# Mutating a nanobody against a DUF2007 protein

The target is a DUF2007 domain-containing protein from Bacteroidota.

Target sequence: MTDQSNLVKVFTGTEVTVELLKGKLQEIGITGIVKNEFQSGAVAGFGGGPFSIEYYILESDLKKAEPILSEFSKNN

Starting nanobody, numbered sequentially along the chain: QVQLQESGGGLVQAGGSLRLSCAASGIISRFYDMAWYRQTPGKQRERIAIINIINETGYVDSVKGRFTISRDDAKNTMYLQMNSLIPEDTAVYYCNLDQFSSSGPGNFWGRGTQVTVSS

In silico complex, binder last:
Amino acid sequence: MTDQSNLVKVFTGTEVTVELLKGKLQEIGITGIVKNEFQSGAVAGFGGGPFSIEYYILESDLKKAEPILSEFSKNN
Amino acid sequence: QVQLQESGGGLVQAGGSLRLSCAASGIISRFYDMAWYRQTPGKQRERIAIINIINETGYVDSVKGRFTISRDDAKNTMYLQMNSLIPEDTAVYYCNLDQFSSSGPGNFWGRGTQVTVSS
Repeated sequence: MTDQSNLVKVFTGTEVTVELLKGKLQEIGITGIVKNEFQSGAVAGFGGGPFSIEYYILESDLKKAEPILSEFSKNN
Repeated sequence: QVQLQESGGGLVQAGGSLRLSCAASGIISRFYDMAWYRQTPGKQRERIAIINIINETGYVDSVKGRFTISRDDAKNTMYLQMNSLIPEDTAVYYCNLDQFSSSGPGNFWGRGTQVTVSS
């Protein structure tokens, strides 16, 4: 399979905090996908708010990412 | 396996307060989001509050300013402080945990706790 089924979510937050984590992971060579559940403009059962930005990385990168995730949780 | 158990629900008068707890058990990664959902009969379950690994919180407008989500990672427990309750808050409240782990990723639900707000 060459689709995104091997992606795992590592963070949900605001635009600002997702970009911060993304930058920290990019420093060690990890790239990923930013997803925004509200981009469609539909208001189907969501109350709305900025807390819907998700960051996904390859599952194979997760062990390498874990120290960065740990430091991120401590510093914020 | 992760298991979630809600507690703290019950009957309360309008204007009152309740504190819900969600205790997590099992082997879990420290990298997880937690959220509270609620559901009234005949409607879809609604996420009303979420807390992430850096303690950022998010709320739907209908509860913002009245409800506060928090987590105690030493106890693997999440809380929902519910103040200024109104009859429209009557629902079954569910806790949800979304775990980020290569060895055990998953989304887990509690069985729910009933909150009834009387006028």

Every structure and binding outcome described here is a computational prediction, not a measurement.

## CDR1 and CDR2 around the target's F11

The first mutant, F31→V with I54→V, is predicted to keep about the strength of the starting nanobody, which remains the reference, the best design so far. In CDR1, V31 still meets the target's L69 and S70 but no longer reaches E66. In CDR2, V54 keeps the target's F11, F72 and N76 but gives up T17. The binder's D33 also loses its bonds to the target's K9 and T12, and the contacts do not explain why these losses cost so little.

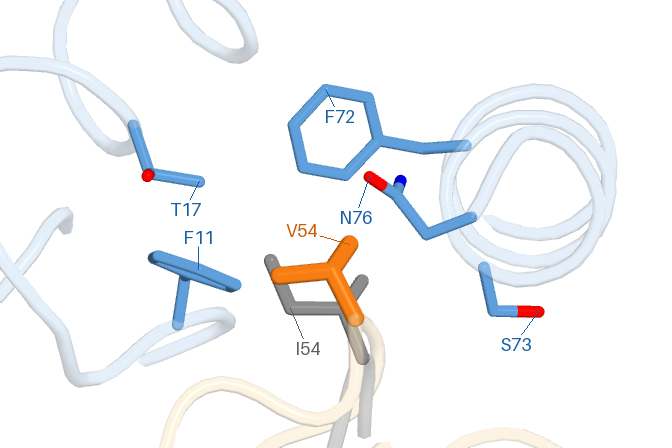
I54→V beside the target's F11, T17, F72 and N76, with the old side chain gray, the new one orange and target residues blue. Each close-up shows one of several predicted models, with close polar atoms joined by dashes; some don't hold up in repeat predictions, and the text doesn't count them.

I50→E with I53→H brings a large loss in predicted binding. In the reference, these CDR2 isoleucines lie against the target, I50 on T12 and F51, and I53 on F11 and S73. The mutant cannot be placed reliably on the target. Burying a charge or a polar ring against aromatic side chains is plausibly costly, though either mutation could be responsible.

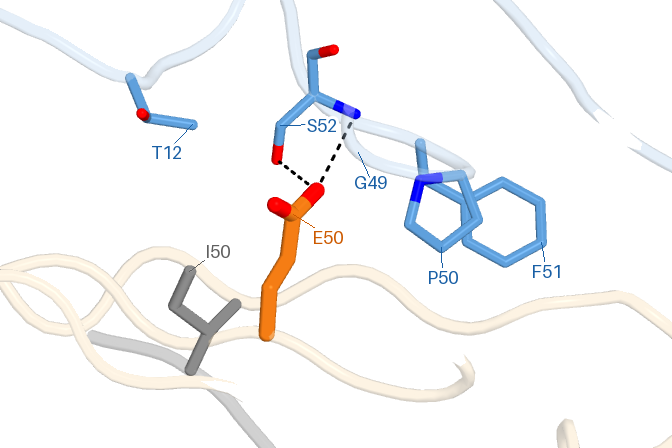
I50→E near the target's T12, F51 and S52.

Once N52→T, T57→L and Y59→F are in CDR2, predicted affinity is far lower, and the model finds no convincing complex. The binder's T57 and Y59 only graze the target, whereas its N52 rests on the target's F11 and F51 and hydrogen-bonds to the backbone of T12. A shorter threonine may miss that bond, but it is not tested alone.

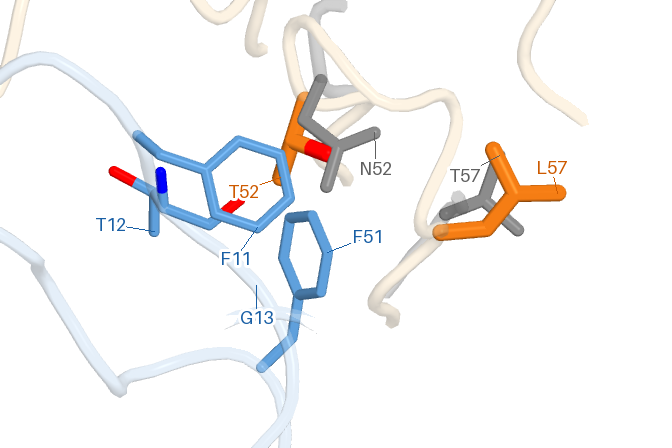
N52→T and T57→L laid onto the reference pose, near the target's F11, T12 and F51.

For the mutant with I53→V, I54→F and T57→K, we would expect much weaker binding than the reference's. Both isoleucines normally share the target's F11, and I54 also reaches its T17, F72 and N76. Shrinking one while enlarging its neighbor may spoil a close fit, although no dependable pose emerges to show this.

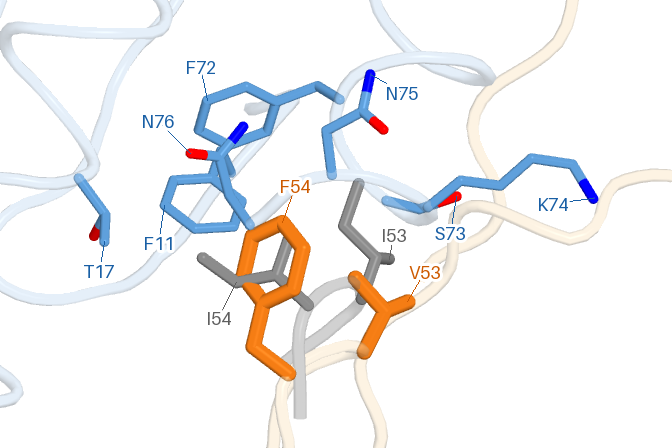
I53→V and I54→F among the target's F11, T17, F72 and S73.

The modelled interaction loses much of its strength with D33→F, I54→L and S102→Q, and its geometry becomes uncertain. In the reference, D33 forms a salt bridge with the target's K9 and a hydrogen bond with T12, and phenylalanine can make neither. Yet the first mutant loses both bonds without clear harm, so the ring's bulk or the accompanying mutations may matter more.

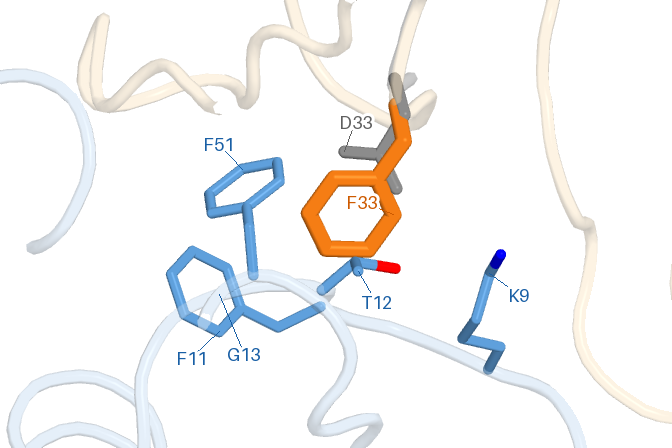
D33→F laid onto the reference pose, near the target's K9, F11 and T12.

## The surface from the target's T17 to F51

Y32→L, E56→Q and G58→L together bring a large gain in predicted binding, and this mutant becomes the reference. In CDR2, E56 hydrogen-bonds to the target's T17, while Q56 bonds to both T14 and T17, though it leaves F51. An amide can donate as well as accept hydrogen bonds, which may suit these threonines. L58 covers the target's G13, F51 and S52, where glycine offers no side chain. In CDR1, L32 makes only light contact.

The binder also shifts. Its framework R47 gains a salt bridge with the target's E54 and its F100 reaches the target's L62, while its F31 lifts away. The credit belongs to the mutations as a set.

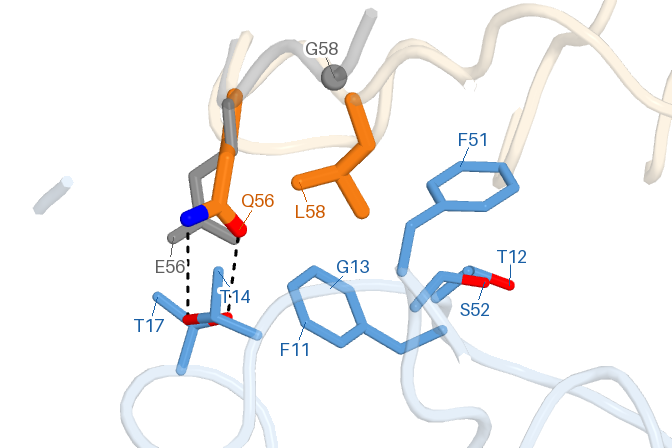
E56→Q and G58→L beside the target's G13, T14, T17, F51 and S52.

## CDR1 and CDR3 along the target's helical side

Once R30→S and S103→A are added, predicted affinity is lower. In CDR1, R30 lies against the target's S70 and hydrogen-bonds to it, but the short serine makes no lasting contact. Position 103, in CDR3, stays clear of the target either way. The pose moves and the binder's Q56 settles against the target's T14, apparently without making up the difference.

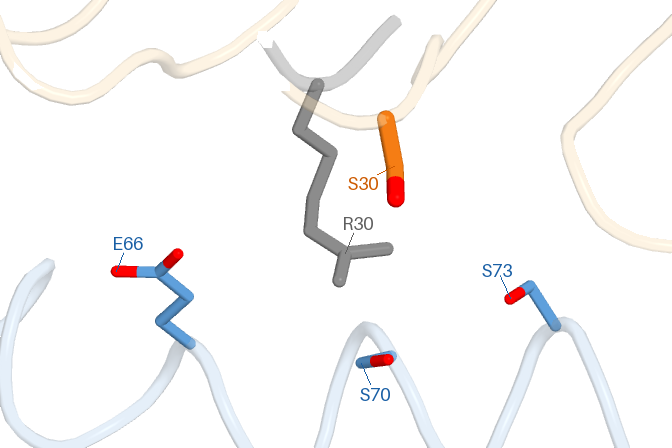
R30→S near the target's E66, S70 and S73.

For F31→I with P105→I, we would expect far weaker binding than the reference's. F31 has no stable contact to lose, while P105 in CDR3 sits against the target's V8, E59 and L62. Replacing proline also loosens a loop's backbone, but with no trustworthy pose for the mutant, the cause remains open.

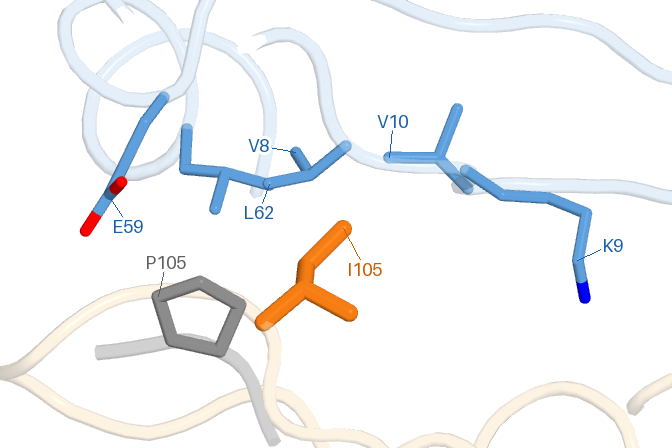
P105→I laid onto the reference pose, near the target's V8, E59 and L62.

The predicted interaction also loses much of its strength with N55→G, S103→A and P105→I, again without a credible complex. Of the replaced residues, only P105 consistently touches the target. This mutant shares P105→I with the previous one, but its glycine could also make CDR2 more flexible, so the loss cannot be assigned to one position.

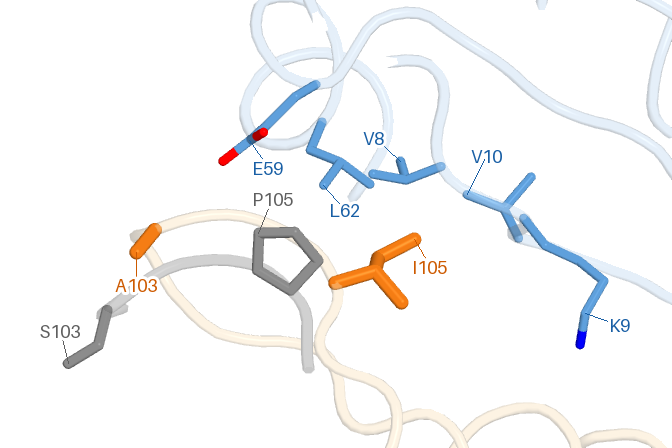
P105→I and S103→A laid onto the reference pose, near the target's V8, V10 and L62.

N55→G, S103→A and G104→R lead to a large loss in computed binding, with no well-defined pose. None of these positions holds a steady target contact in the reference, so contacts do not explain the result. Adding or removing glycine changes the shapes a loop can adopt, which is one possible cause.

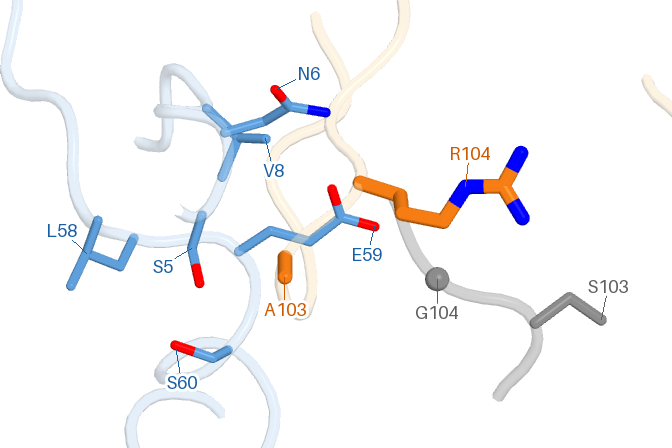
G104→R and S103→A laid onto the reference pose, near the target's V8 and E59.

Once R30→S and P105→I are combined, predicted affinity is higher, and both are carried into a new reference. I105 trades the target's V8 and E59 for V10 and keeps L62, giving a hydrophobic side chain hydrophobic partners. S30 gives up the target's S70, while the binder's Q56 adds packing and a backbone hydrogen bond at the target's T14. Both mutations also appear in weaker mutants, so their value seems to depend on what accompanies them.

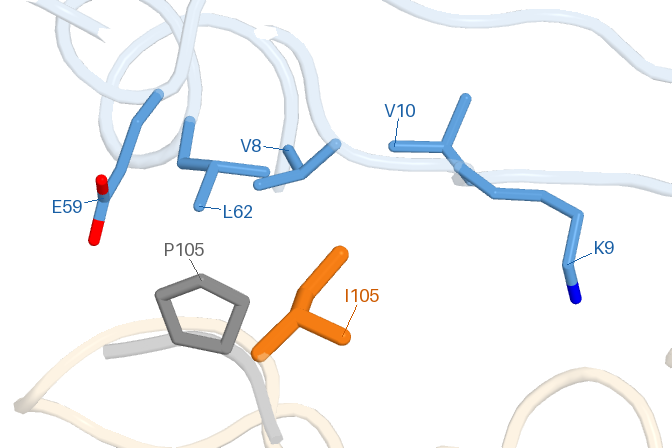
P105→I beside the target's V8, V10, E59 and L62.

## CDR2 and its neighboring loops

For Q56→K with Y59→K, we would expect binding far below the reference's, and no reliable arrangement is found. Q56 bonds to the target's T14 and T17, whereas Y59 merely brushes its F51. Lysine is longer, charged and unable to accept a hydrogen bond, so it may fit the threonines poorly. The second lysine could contribute too.

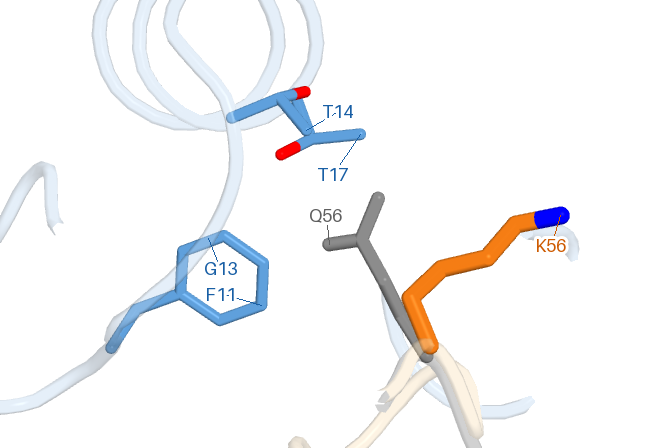
Q56→K near the target's G13, T14 and T17.

The modelled interaction loses much of its strength with M34→V and I53→V, leaving the binder's placement in doubt. M34 in CDR1 makes no regular target contact, though it may support the nanobody's fold. I53 lies on the target's F11 and S73, where valine would fill less space. Either effect could underlie the loss.

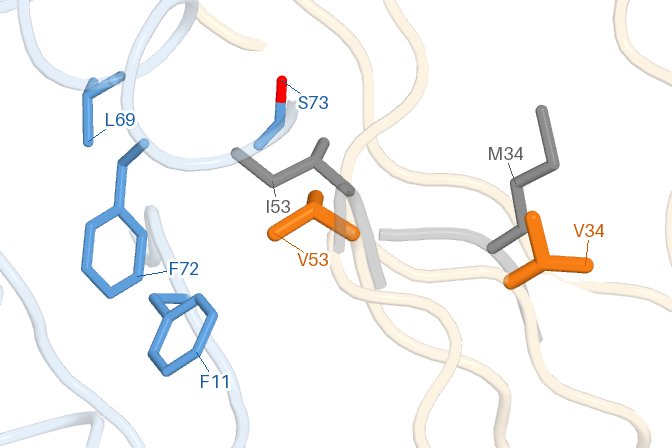
I53→V and M34→V, with the target's F11, L69, F72 and S73.

I54→S, S102→Y and I105→F bring a large loss in predicted binding. S54 keeps only the target's N76, abandoning F11, T17 and F72, and the binder's Q56 stops packing against the target's T14. Y102, like the serine it replaces, stays off the target, while F105 keeps the target's L62 and swaps V10 for V8 and E59. Lost hydrophobic cover at 54 is a likely contributor, since the tolerated valine retains both phenylalanines.

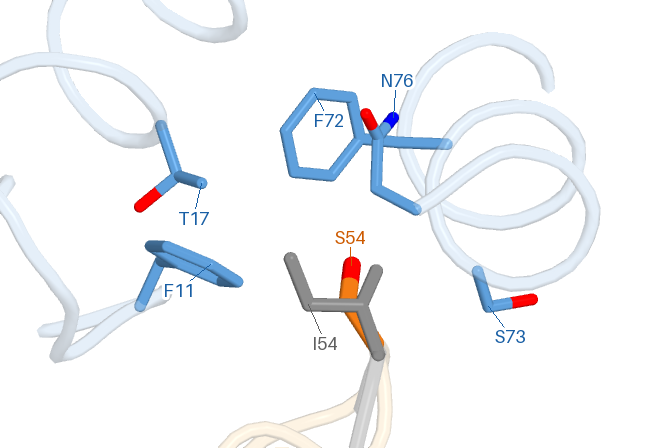
I54→S among the target's F11, T17, F72 and N76.

Once L32→Y, Q56→E and L58→G restore the starting residues, predicted affinity is lower. E56 keeps the target's T17 and regains F51 but loses T14, G58 only skims the surface, and Y32 holds no contact. The binder shifts so that its F31 returns to the target's E66, L69 and S70, while its D33 loses contacts with the target's K9, F11 and T12 backbone. The reversal supports the trio's value in a second background, without separating its members.

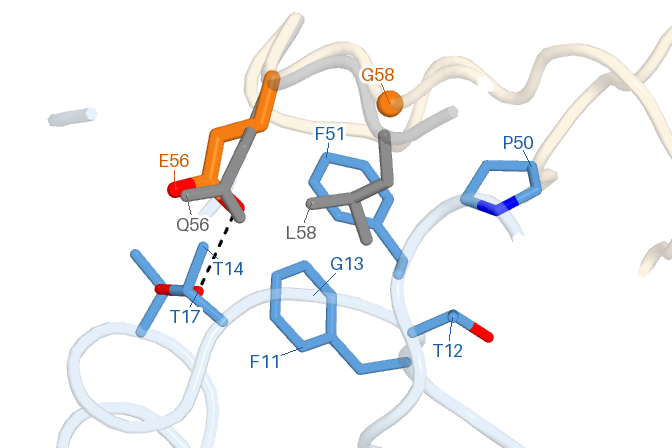
Q56→E and L58→G near the target's T14, T17 and F51.

## Loop positions facing the target's E59 and F11

For F31→I, S103→A and G104→R, we would expect stronger binding, and this mutant becomes the reference. R104 forms a salt bridge with the target's E59, where glycine only grazed L62. A103 rests on the target's K63, and position 31 stays out of contact. The charge pair is an appealing explanation, but each of these mutations also occurs in a far weaker mutant. The surrounding sequence, now including S30 and I105, may make the difference.

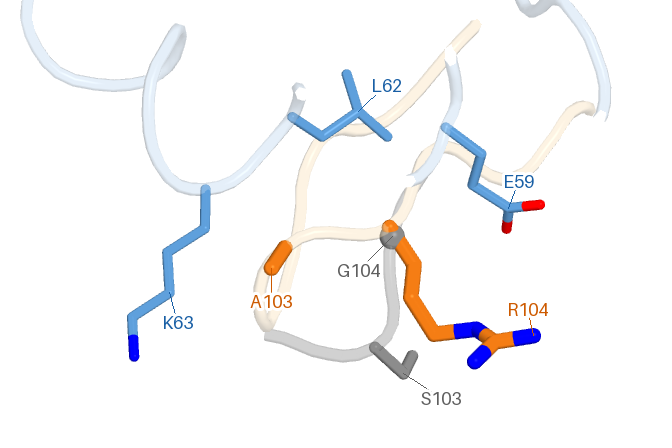
S103→A and G104→R beside the target's E59, L62 and K63, with the old binder laid onto the new pose.

The predicted interaction loses much of its strength with N52→G, I53→V and I54→V, and no convincing pose remains. All three original residues touch the target's F11, and N52 also bonds to the backbone of its T12. Valine at 54 is tolerated in the first mutant, so the other mutations, or the combined loss of bulk, seem likelier causes.

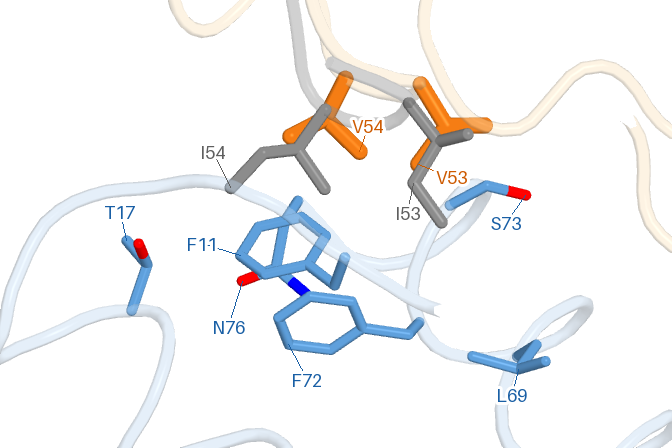
I53→V and I54→V laid onto the reference pose, near the target's F11, F72 and S73.

N52→S, L58→I and R104→V bring a large loss in computed binding and an unresolved complex. Serine may fall short of the target's T12 backbone, isoleucine branches differently over its G13, F51 and S52, and valine cannot form a salt bridge with its E59. Their separate costs are unknown.

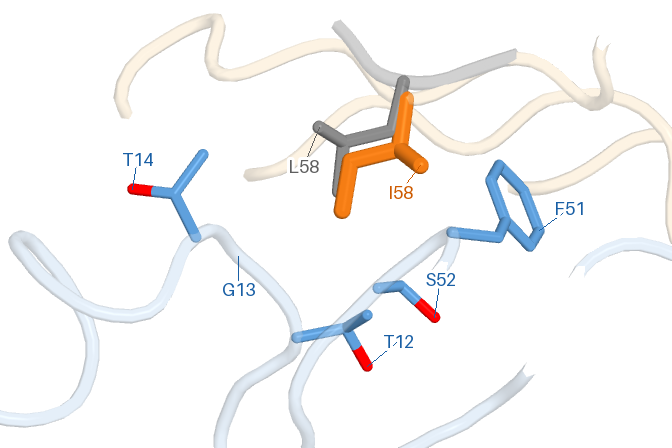
L58→I laid onto the reference pose, near the target's G13, F51 and S52.

## What this target wants from a binder

The best design overall carries R30→S, F31→I, Y32→L, E56→Q, G58→L, S103→A, G104→R and P105→I. It is predicted to bind far better than the starting nanobody, with a confidently modelled interface.

Final sequence: QVQLQESGGGLVQAGGSLRLSCAASGIISSILDMAWYRQTPGKQRERIAIINIINQTLYVDSVKGRFTISRDDAKNTMYLQMNSLIPEDTAVYYCNLDQFSSARIGNFWGRGTQVTVSS

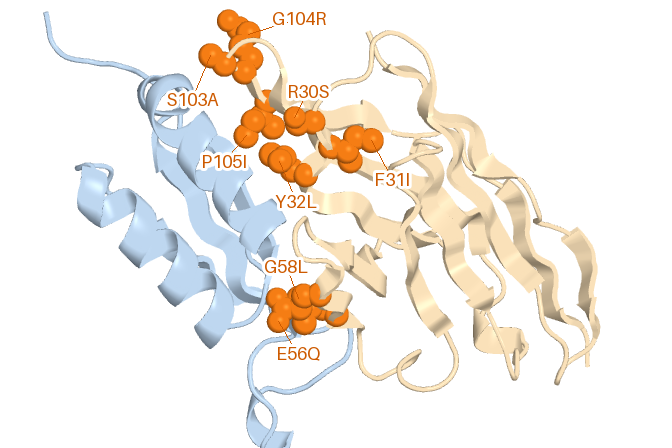
The final complex, with the target pale blue, the binder pale orange and side chains that differ from the start as orange spheres.

The predictions favor a closely fitted, largely hydrophobic CDR2. The binder's I50 and L58 cover the target's F51, its I53 and I54 cover F11, and I54 extends to F72. Amides suit the polar sites alongside, with the binder's N52 bonding to the target's T12 backbone and its Q56 to the target's T14 and T17.

Around this center, the models favor complementary charges: the binder's D33 and D98 with the target's K9, its R47 with E54, and its R104 with E59. In CDR3, nonpolar F100 and I105 gather on the target's L62, and small A103 lies on its K63. Framework V60 and D61 add contacts with the target's Q39.

The predictions discourage polar or charged residues at binder positions 50, 53 and 54, shorter side chains at 52 and 53, an aromatic ring at 33 or 54, and lysine at 56. These cautions all come from combined mutations, so none is established alone. At positions 30, 31 and 103 to 105, the same mutation accompanies both predicted gains and losses, so such changes are best judged together.